# Designing a minibinder for pyroglutamyl-peptidase I

Our target is pyroglutamyl-peptidase I from *Fimbriimonas ginsengisoli*.

Target sequence: MKENPSAILAEGTGRPFRILEVAFEAVDEFLASLDPASFDRLVLMGVATGRTQITPELFARNQIGHTRDVRGNDRFGPIDPAAPLLLEGTLWIESSMVELFPNPDLKISLDAGSYLCNYSYFRALQRFPQKQIGFLHVPQPAKIPLERQQKLVSSLIEHVESR

Starting binder, our first reference: MKLKKKTLLKALKKKYNFDIDENFDGEEEFDLPDGSKLEIEKKGDNYIIKYDGVTIYFDKDGNPIKYYSDKDDLDQ

Backbone model:
């Protein structure tokens, strides 16, 4: 199996999880398959190769950049021209963040990017406005060892569940 | 669902434990403990918040009207 840090972290939480192909249609199909009656919270995760900390994303951007997905599709432009510029995440709220800081391995991010990680976050927020939805960008294991990342990710999830 | 200037400021104030009036007037800059910078400015009727390479413009009602990011982030 090819090592994918975000997939390993998701599996290590012991909660139900899915690994998504890096494609717009795969995201759309996954979100369409979710029964809103079957969950309260959704945590999305992706690797941010340039980051050195685990970064909860406060917003999803209404933007797709120039990068094609793995199926070759180019959707450059707004995700939804009728939607706001940004959508606020509904899991990483101010009250749930305060108890985890200061922590040198955590940093608030305002930039989920403009590719599939951001797309999945935006679409999830758009589709399920009454659910608690969050995104975590995680660094490469060379920046923070996976064992340490796993402890932090699991702690974040346990924290929001206690609310 | 809309992002408001006050929501962003509340989150940042809790993360970094600084004291900023959400109706700030003029220009202020903070060096944050993790080495990043926070800049806030009221410019005409708009509010501008710069954080960690991201710039968000808010209108007089606190709604985001423009977003810019310095980061070249190739996330998966």
């Amino acid at each position: 199996m090819k090592e994918n840090p975000s997939a390993i972290l998701a599996e290590g939480t012991g909660r139900p999880f899915r690994i998504l192909e890096v494609a717009f249609e795969a995201v759309d199909e996954f979100l369409a398959s979710l029964d809103p009656a079957s969950f309260d919270r959704l945590v999305l995760m992706g690797v941010a190769t340039g980051r050195t900390q685990i970064t909860p994303e406060l917003f999803a951007r209404n933007q797709i950049g120039h990068t094609r997905d793995v199926r070759g599709n180019d959707r450059f432009g707004p995700i939804d021209p009728a939607a706001p510029l940004l959508l606020e995440g509904t899991l990483w709220i101010e009250s749930s963040m305060v108890e985890l800081f200061p922590n040198p391995d955590l940093k608030i991010s305002l930039d989920a990017g403009s590719y599939l990680c951001n797309y999945s976050y935006f679409r999830a927020l758009q589709r399920f406005p009454q659910k608690q939805i969050g995104f975590l960008h995680v660094p490469q294991p060379a920046k923070i060892p996976l064992e340490r990342q796993q402890k932090l990710v699991s702690s974040l999830i346990e924290h929001v569940e206690s609310r | 669902m809309k992002l408001k200037k006050k929501t962003l400021l509340k989150a940042l104030k809790k993360k970094y434990n600084f004291d900023i009036d959400e109706n700030f007037d003029g220009e202020e800059e903070f060096d944050l403990p993790d080495g990043s910078k926070l800049e806030i400015e009221k410019k005409g009727d708009n509010y501008i918040i710069k954080y960690d390479g991201v710039t968000i413009y808010f209108d007089k009602d606190g709604n985001p009207i423009k977003y810019y990011s310095d980061k070249d982030d190739l996330d998966q």

Every structure here, and every verdict on whether a mutation helps, harms or preserves binding, is computed rather than measured.

## 1. Leu12Phe

We begin with Leu12Phe, in the binder's first helix, and it ranks about level with the reference. Leucine only grazes the target's Ile108; the binder repositions, and phenylalanine only grazes target Leu58. The larger side chain finds little to hold, so we keep leucine.

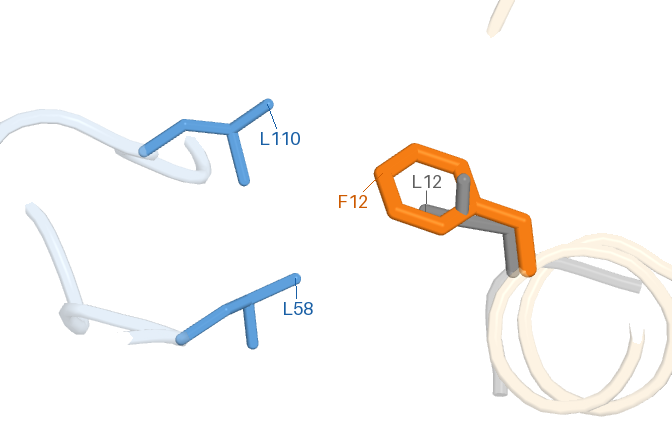
Leu12Phe near target Leu58 and Leu110, with the old binder overlaid on the new pose, the old side chain gray, the new orange and target residues blue. Here and below, any dashes link polar atoms that lie close in one sampled model; the text counts only contacts that most of the models share.

## 2. Lys15Ala

Further along that helix we try Lys15Ala, and the modelled interface improves greatly. Both side chains touch the target's Phe101 and Ile108, but alanine presumably suits this greasy patch because it brings no charge to bury.

The binder also resettles. Its Lys10 loses a salt bridge to target Glu94, while its N-terminus joins the interface: Met1 and Leu3 form backbone hydrogen bonds with the target strand at Glu88 and Leu86, and Lys2 rests against target Pro84. This variant becomes the reference.

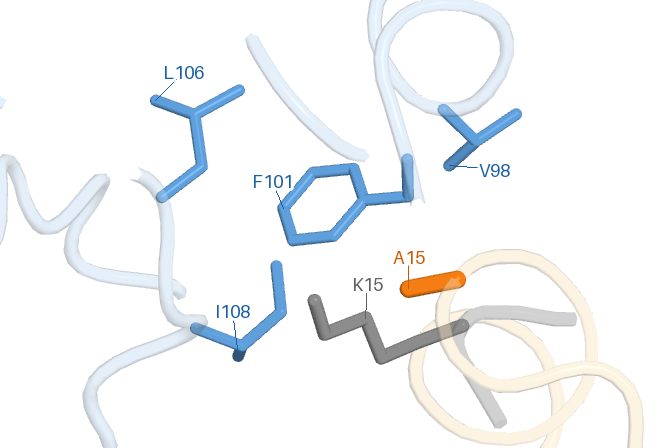
Lys15Ala beside target Val98, Phe101, Leu106 and Ile108.

## 3. Val54Thr and Asp72Glu

Together, Val54Thr and Asp72Glu leave the ranking essentially unchanged. In the binder's fourth strand, threonine only brushes target Leu110 and Asp111, where valine sits snugly. Loop position 72 trades a salt bridge with target Arg61 for a hydrogen bond to target Ser114. We keep neither mutation.

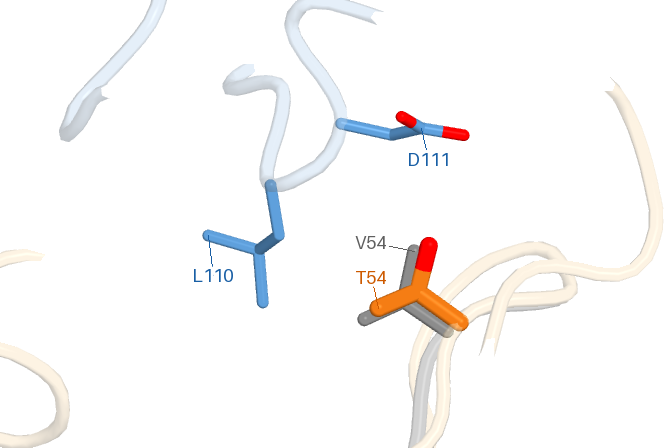
Val54Thr next to target Leu110 and Asp111.

## 4. Lys2Asn

With Lys2Asn, at the binder's N-terminus, the variant ranks far lower. Lysine lies against target Pro84, whereas asparagine finds no lasting partner, and the neighboring backbone bonds to target Leu86 and Glu88 disappear. Lysine's long aliphatic stem may help hold this whole segment in place.

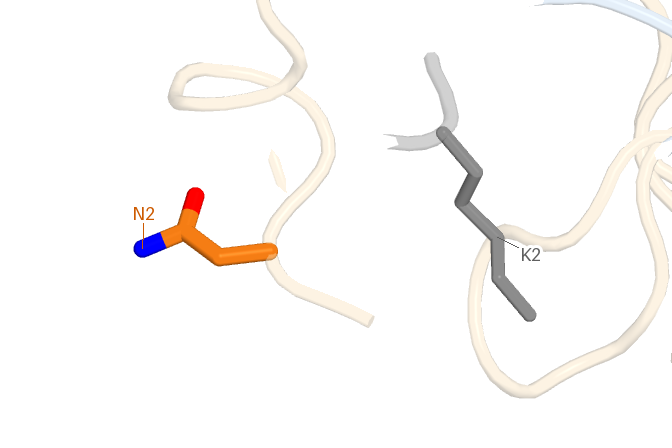
Lys2Asn, with the old binder overlaid on the new pose and no target residue near enough to draw.

## 5. Leu12Ser

Back in the helix, Leu12Ser makes the modelled interface deteriorate sharply. In the current reference, leucine sits against target Ile108; serine makes no stable contact. The binder moves and loses N-terminal contacts with target Phe59, Pro84 and Glu88. A small polar residue seems unable to support the helix here.

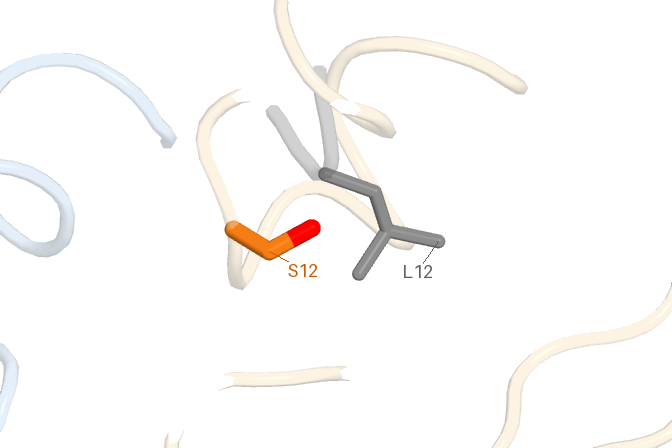
Leu12Ser, with the old binder overlaid on the new pose and no target residue within drawing range.

## 6. Tyr51Phe and Val54Leu

Next come Tyr51Phe and Val54Leu, in adjacent binder strands, and the pair ranks much lower. Tyrosine touches target Lys107, Ile108 and Leu110 and hydrogen-bonds to the Ile108 backbone. Phenylalanine, lacking the hydroxyl, keeps only Leu110. Leucine at 54 also retains Leu110 but loses target Asp111, and the displaced binder gives up its N-terminal backbone bonds. The missing hydroxyl is a plausible cause, though we cannot separate the two mutations.

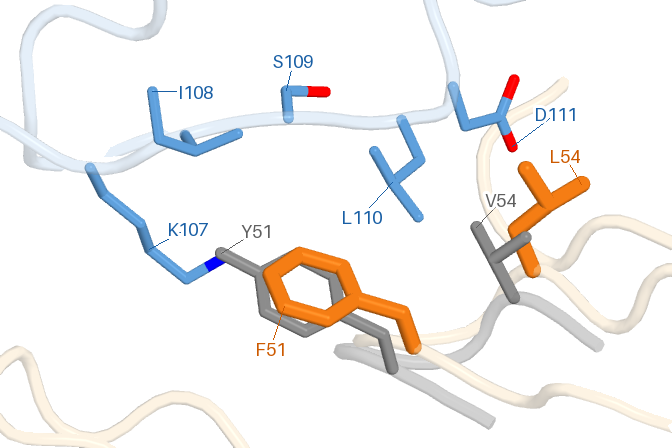
Tyr51Phe and Val54Leu facing the target stretch from Lys107 to Asp111.

## 7. Leu12Asp

Leu12Asp ranks far below the reference. Aspartate loses leucine's contact with target Ile108, the binder shifts, and its N-terminal backbone bonds break. Since serine also costs heavily, while phenylalanine is tolerated in the starting design, we can infer that binder position 12 wants a sizeable hydrophobic side chain.

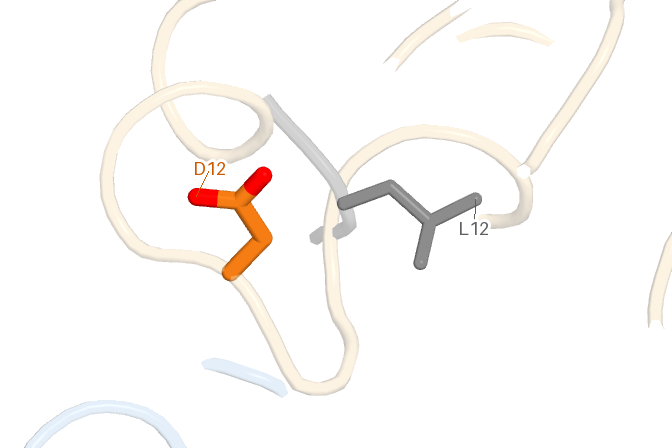
Leu12Asp, with the old binder overlaid on the new pose and no target residue close enough to show.

## 8. Leu3Phe and Tyr67Phe

When we combine Leu3Phe and Tyr67Phe, the modelled interface holds steady. Phenylalanine at binder position 3 preserves leucine's contacts and adds target Leu58. At 67, in the fifth strand, the ring stays against target Phe59, Arg61 and Leu86 but loses hydrogen bonds to Asp111 and the Leu110 backbone. Either those bonds matter little or the added packing compensates. The reference stands.

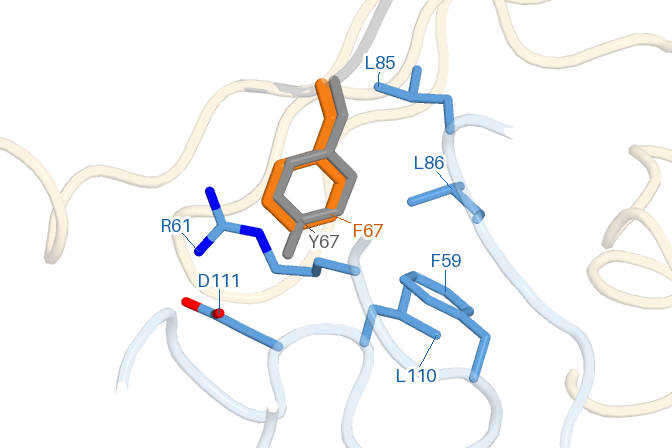
Tyr67Phe among target Phe59, Arg61, Leu86, Leu110 and Asp111.

## 9. Leu8Tyr and Tyr67Trp

Now take Leu8Tyr with Tyr67Trp: the modelled interface deteriorates badly. Binder helix position 8 leaves target Leu110 for Phe59 and Glu88. Tryptophan at 67 keeps the bond to the target's Leu110 backbone, but loses the Phe59 contact and the Asp111 bond. Several N-terminal contacts go too, perhaps crowded out by the added bulk, though either mutation could be responsible.

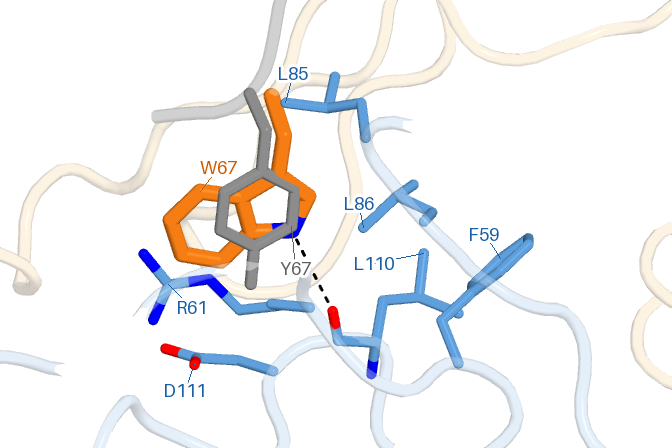
Tyr67Trp, from the variant with Leu8Tyr, near target Phe59, Arg61, Leu86, Leu110 and Asp111.

## 10. Asp34Gln and Tyr67Trp

Pairing Asp34Gln with Tyr67Trp gives a variant that ranks much lower. Binder loop position 34 exchanges its salt bridge with target Lys107 for contacts at Asn103 and Pro104, and the binder's Ser36 and Tyr51 also let go of that lysine. Tryptophan reaches target Leu85 but again loses Phe59 and the Asp111 bond. Both tryptophan variants fare poorly, which casts suspicion on the larger ring without isolating it.

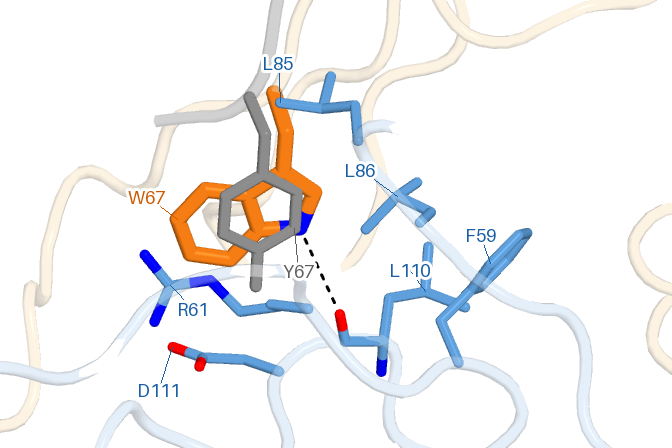
Tyr67Trp, from the variant with Asp34Gln, near target Phe59, Arg61, Leu85, Leu86 and Asp111.

## 11. Tyr16Trp

Tyr16Trp, in the binder's first helix, brings a large deterioration in the modelled interface. Tyrosine touches target Phe101 and Ile108 and hydrogen-bonds to the Ile108 backbone; tryptophan keeps only the packing against Ile108. The binder reorients and sheds N-terminal contacts. Tyrosine's shape and hydroxyl probably both suit this site.

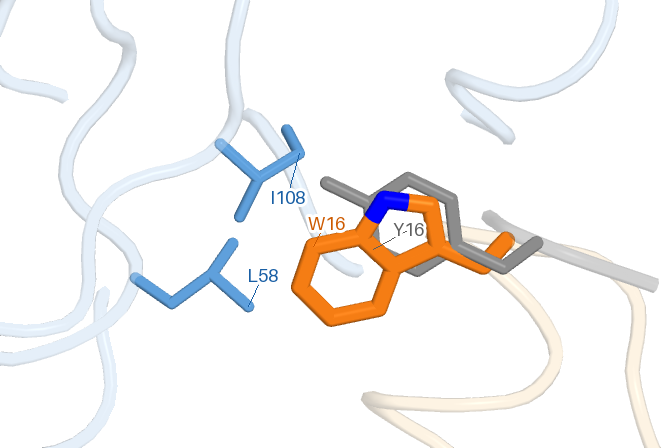
Tyr16Trp near target Leu58 and Ile108, with the old binder overlaid on the new pose.

## 12. Thr7Tyr

For Thr7Tyr, earlier in the same helix, the ranking hardly moves. Both residues touch target Glu88 and Ile93. Threonine hydrogen-bonds to Glu88, while tyrosine reaches the target backbone at Leu58 and Gly89. It looks like an even trade, and threonine stays.

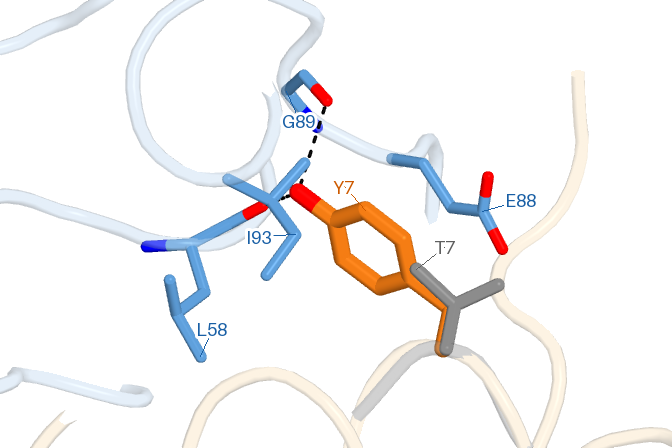
Thr7Tyr among target Leu58, Glu88, Gly89 and Ile93.

## 13. Asp34Gln

On its own, Asp34Gln ranks lower. Glutamine hydrogen-bonds to target Gln53 and the Asn103 backbone, but these neutral contacts apparently cannot replace aspartate's salt bridge to target Lys107. The drop is smaller than in variant 10, suggesting that Tyr67Trp adds a cost of its own there.

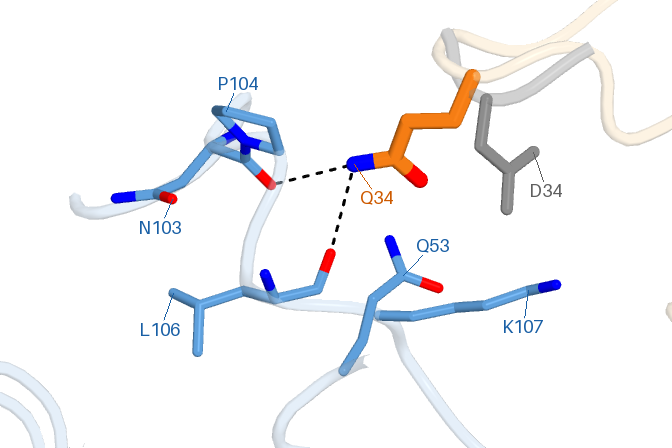
Asp34Gln near target Gln53, Asn103, Pro104 and Lys107.

## 14. Lys14Trp and Asp72Glu

Lys14Trp plus Asp72Glu ranks on a par with the reference. In the binder helix, tryptophan keeps lysine's contact with target Val98 and adds Glu94, while glutamate at 72 loses the salt bridge to target Arg61. That bridge has now gone twice without a net penalty, so it may contribute little. Neither mutation carries forward.

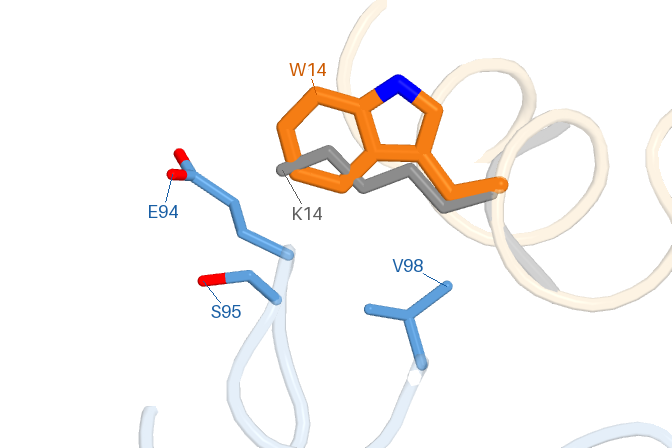
Lys14Trp beside target Glu94, Ser95 and Val98.

## 15. Lys2His and Ser69Asn

With Lys2His and Ser69Asn, the modelled interface deteriorates. Asparagine, in the binder's fifth strand, preserves serine's hydrogen bond to target Asp111. Histidine leaves target Pro84 and merely skims Glu88, and the N-terminal backbone bonds vanish. The resemblance to Lys2Asn points toward position 2, although the pair cannot prove it.

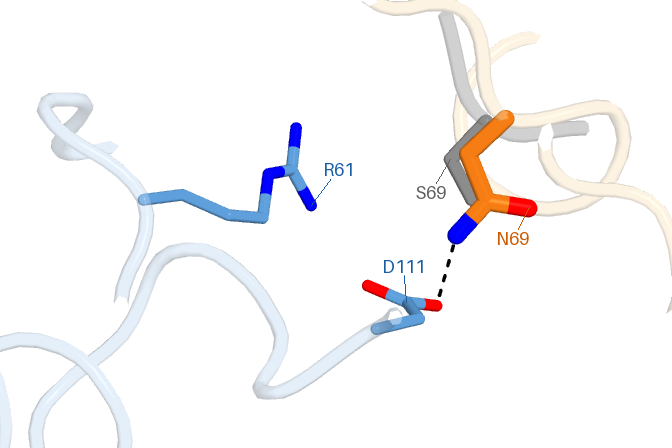
Ser69Asn near target Arg61 and Asp111.

## 16. Lys14Gly and Ala15Val

Changing two helix neighbors, Lys14Gly and Ala15Val, gives a variant that ranks higher. Glycine gives up lysine's packing against target Val98, leaving only glancing contact there and at Glu94. Valine keeps target Phe101 and Ile108 and also reaches Met97. It plausibly fills the hydrophobic patch better than alanine without restoring the original charge, but the credit belongs to the pair. Both enter the new reference.

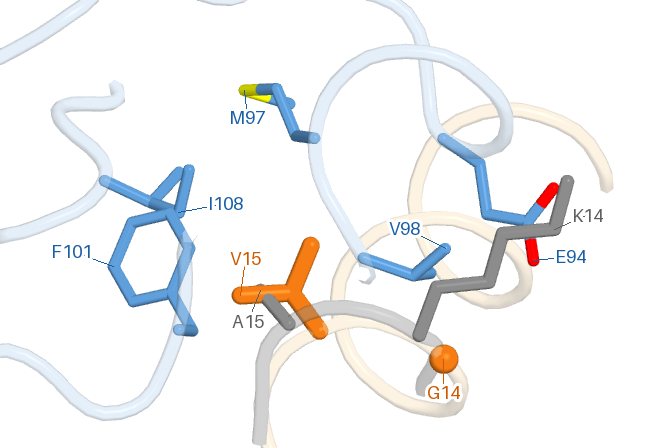
Lys14Gly and Ala15Val facing target Glu94, Met97, Val98, Phe101 and Ile108.

## 17. Ser36Phe

Ser36Phe, in the binder's second strand, ranks far lower. Serine hydrogen-bonds to target Lys107, whereas phenylalanine can only lean against it. The binder's Asp34 also loses its salt bridge to that lysine, and its Tyr16 loses target Phe101. The ring appears to break up a polar cluster, so we keep serine.

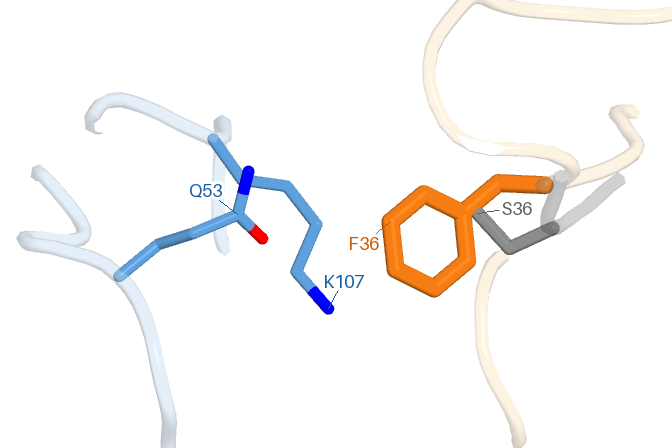
Ser36Phe beside target Gln53 and Lys107.

## What this target wants from a binder

Our best design is variant 16, which differs from the start by Lys14Gly and Lys15Val. It ranks far higher than the start, and its interface is predicted with confidence.

Final sequence: MKLKKKTLLKALKGVYNFDIDENFDGEEEFDLPDGSKLEIEKKGDNYIIKYDGVTIYFDKDGNPIKYYSDKDDLDQ

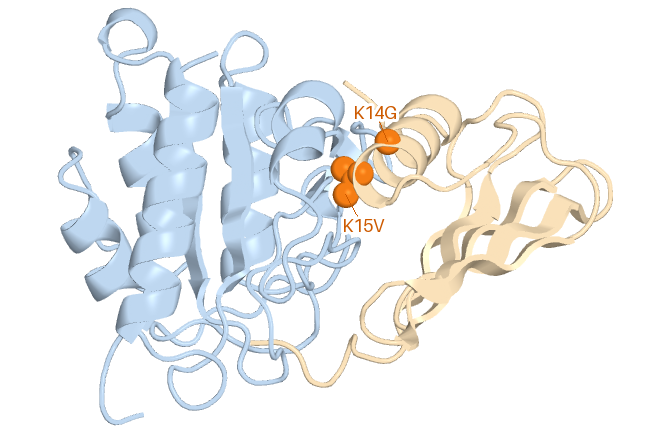
The final complex, with the target pale blue, the binder pale orange and side chains that differ from the start as orange spheres.

The predictions favor a compact, nonpolar residue at binder position 15, facing target Met97, Phe101 and Ile108, with a sizeable hydrophobe at 12. They favor tyrosines at binder positions 16 and 51, both bonding to the target's Ile108 backbone, though the evidence at 51 comes from a double mutant. Binder position 67 appears to need a tyrosine-sized ring against target Phe59, Arg61 and Leu86.

Around target Lys107, they favor charged and polar partners: the binder's Asp34 and Ser36, accompanied by the untested Asp52. At the N-terminus, they favor keeping binder Lys2 against target Pro84, with its neighbors bonded to the target backbone at Leu86 and Glu88. Those backbone bonds are lost in many of the lower-ranking variants.

Binder positions 7, 14 and 72 look more forgiving. The changes to avoid, by these predictions, are a small polar residue at 12, lysine at 15, tryptophan at 16 and probably 67, and anything that loosens the N-terminus or disrupts the cluster around target Lys107.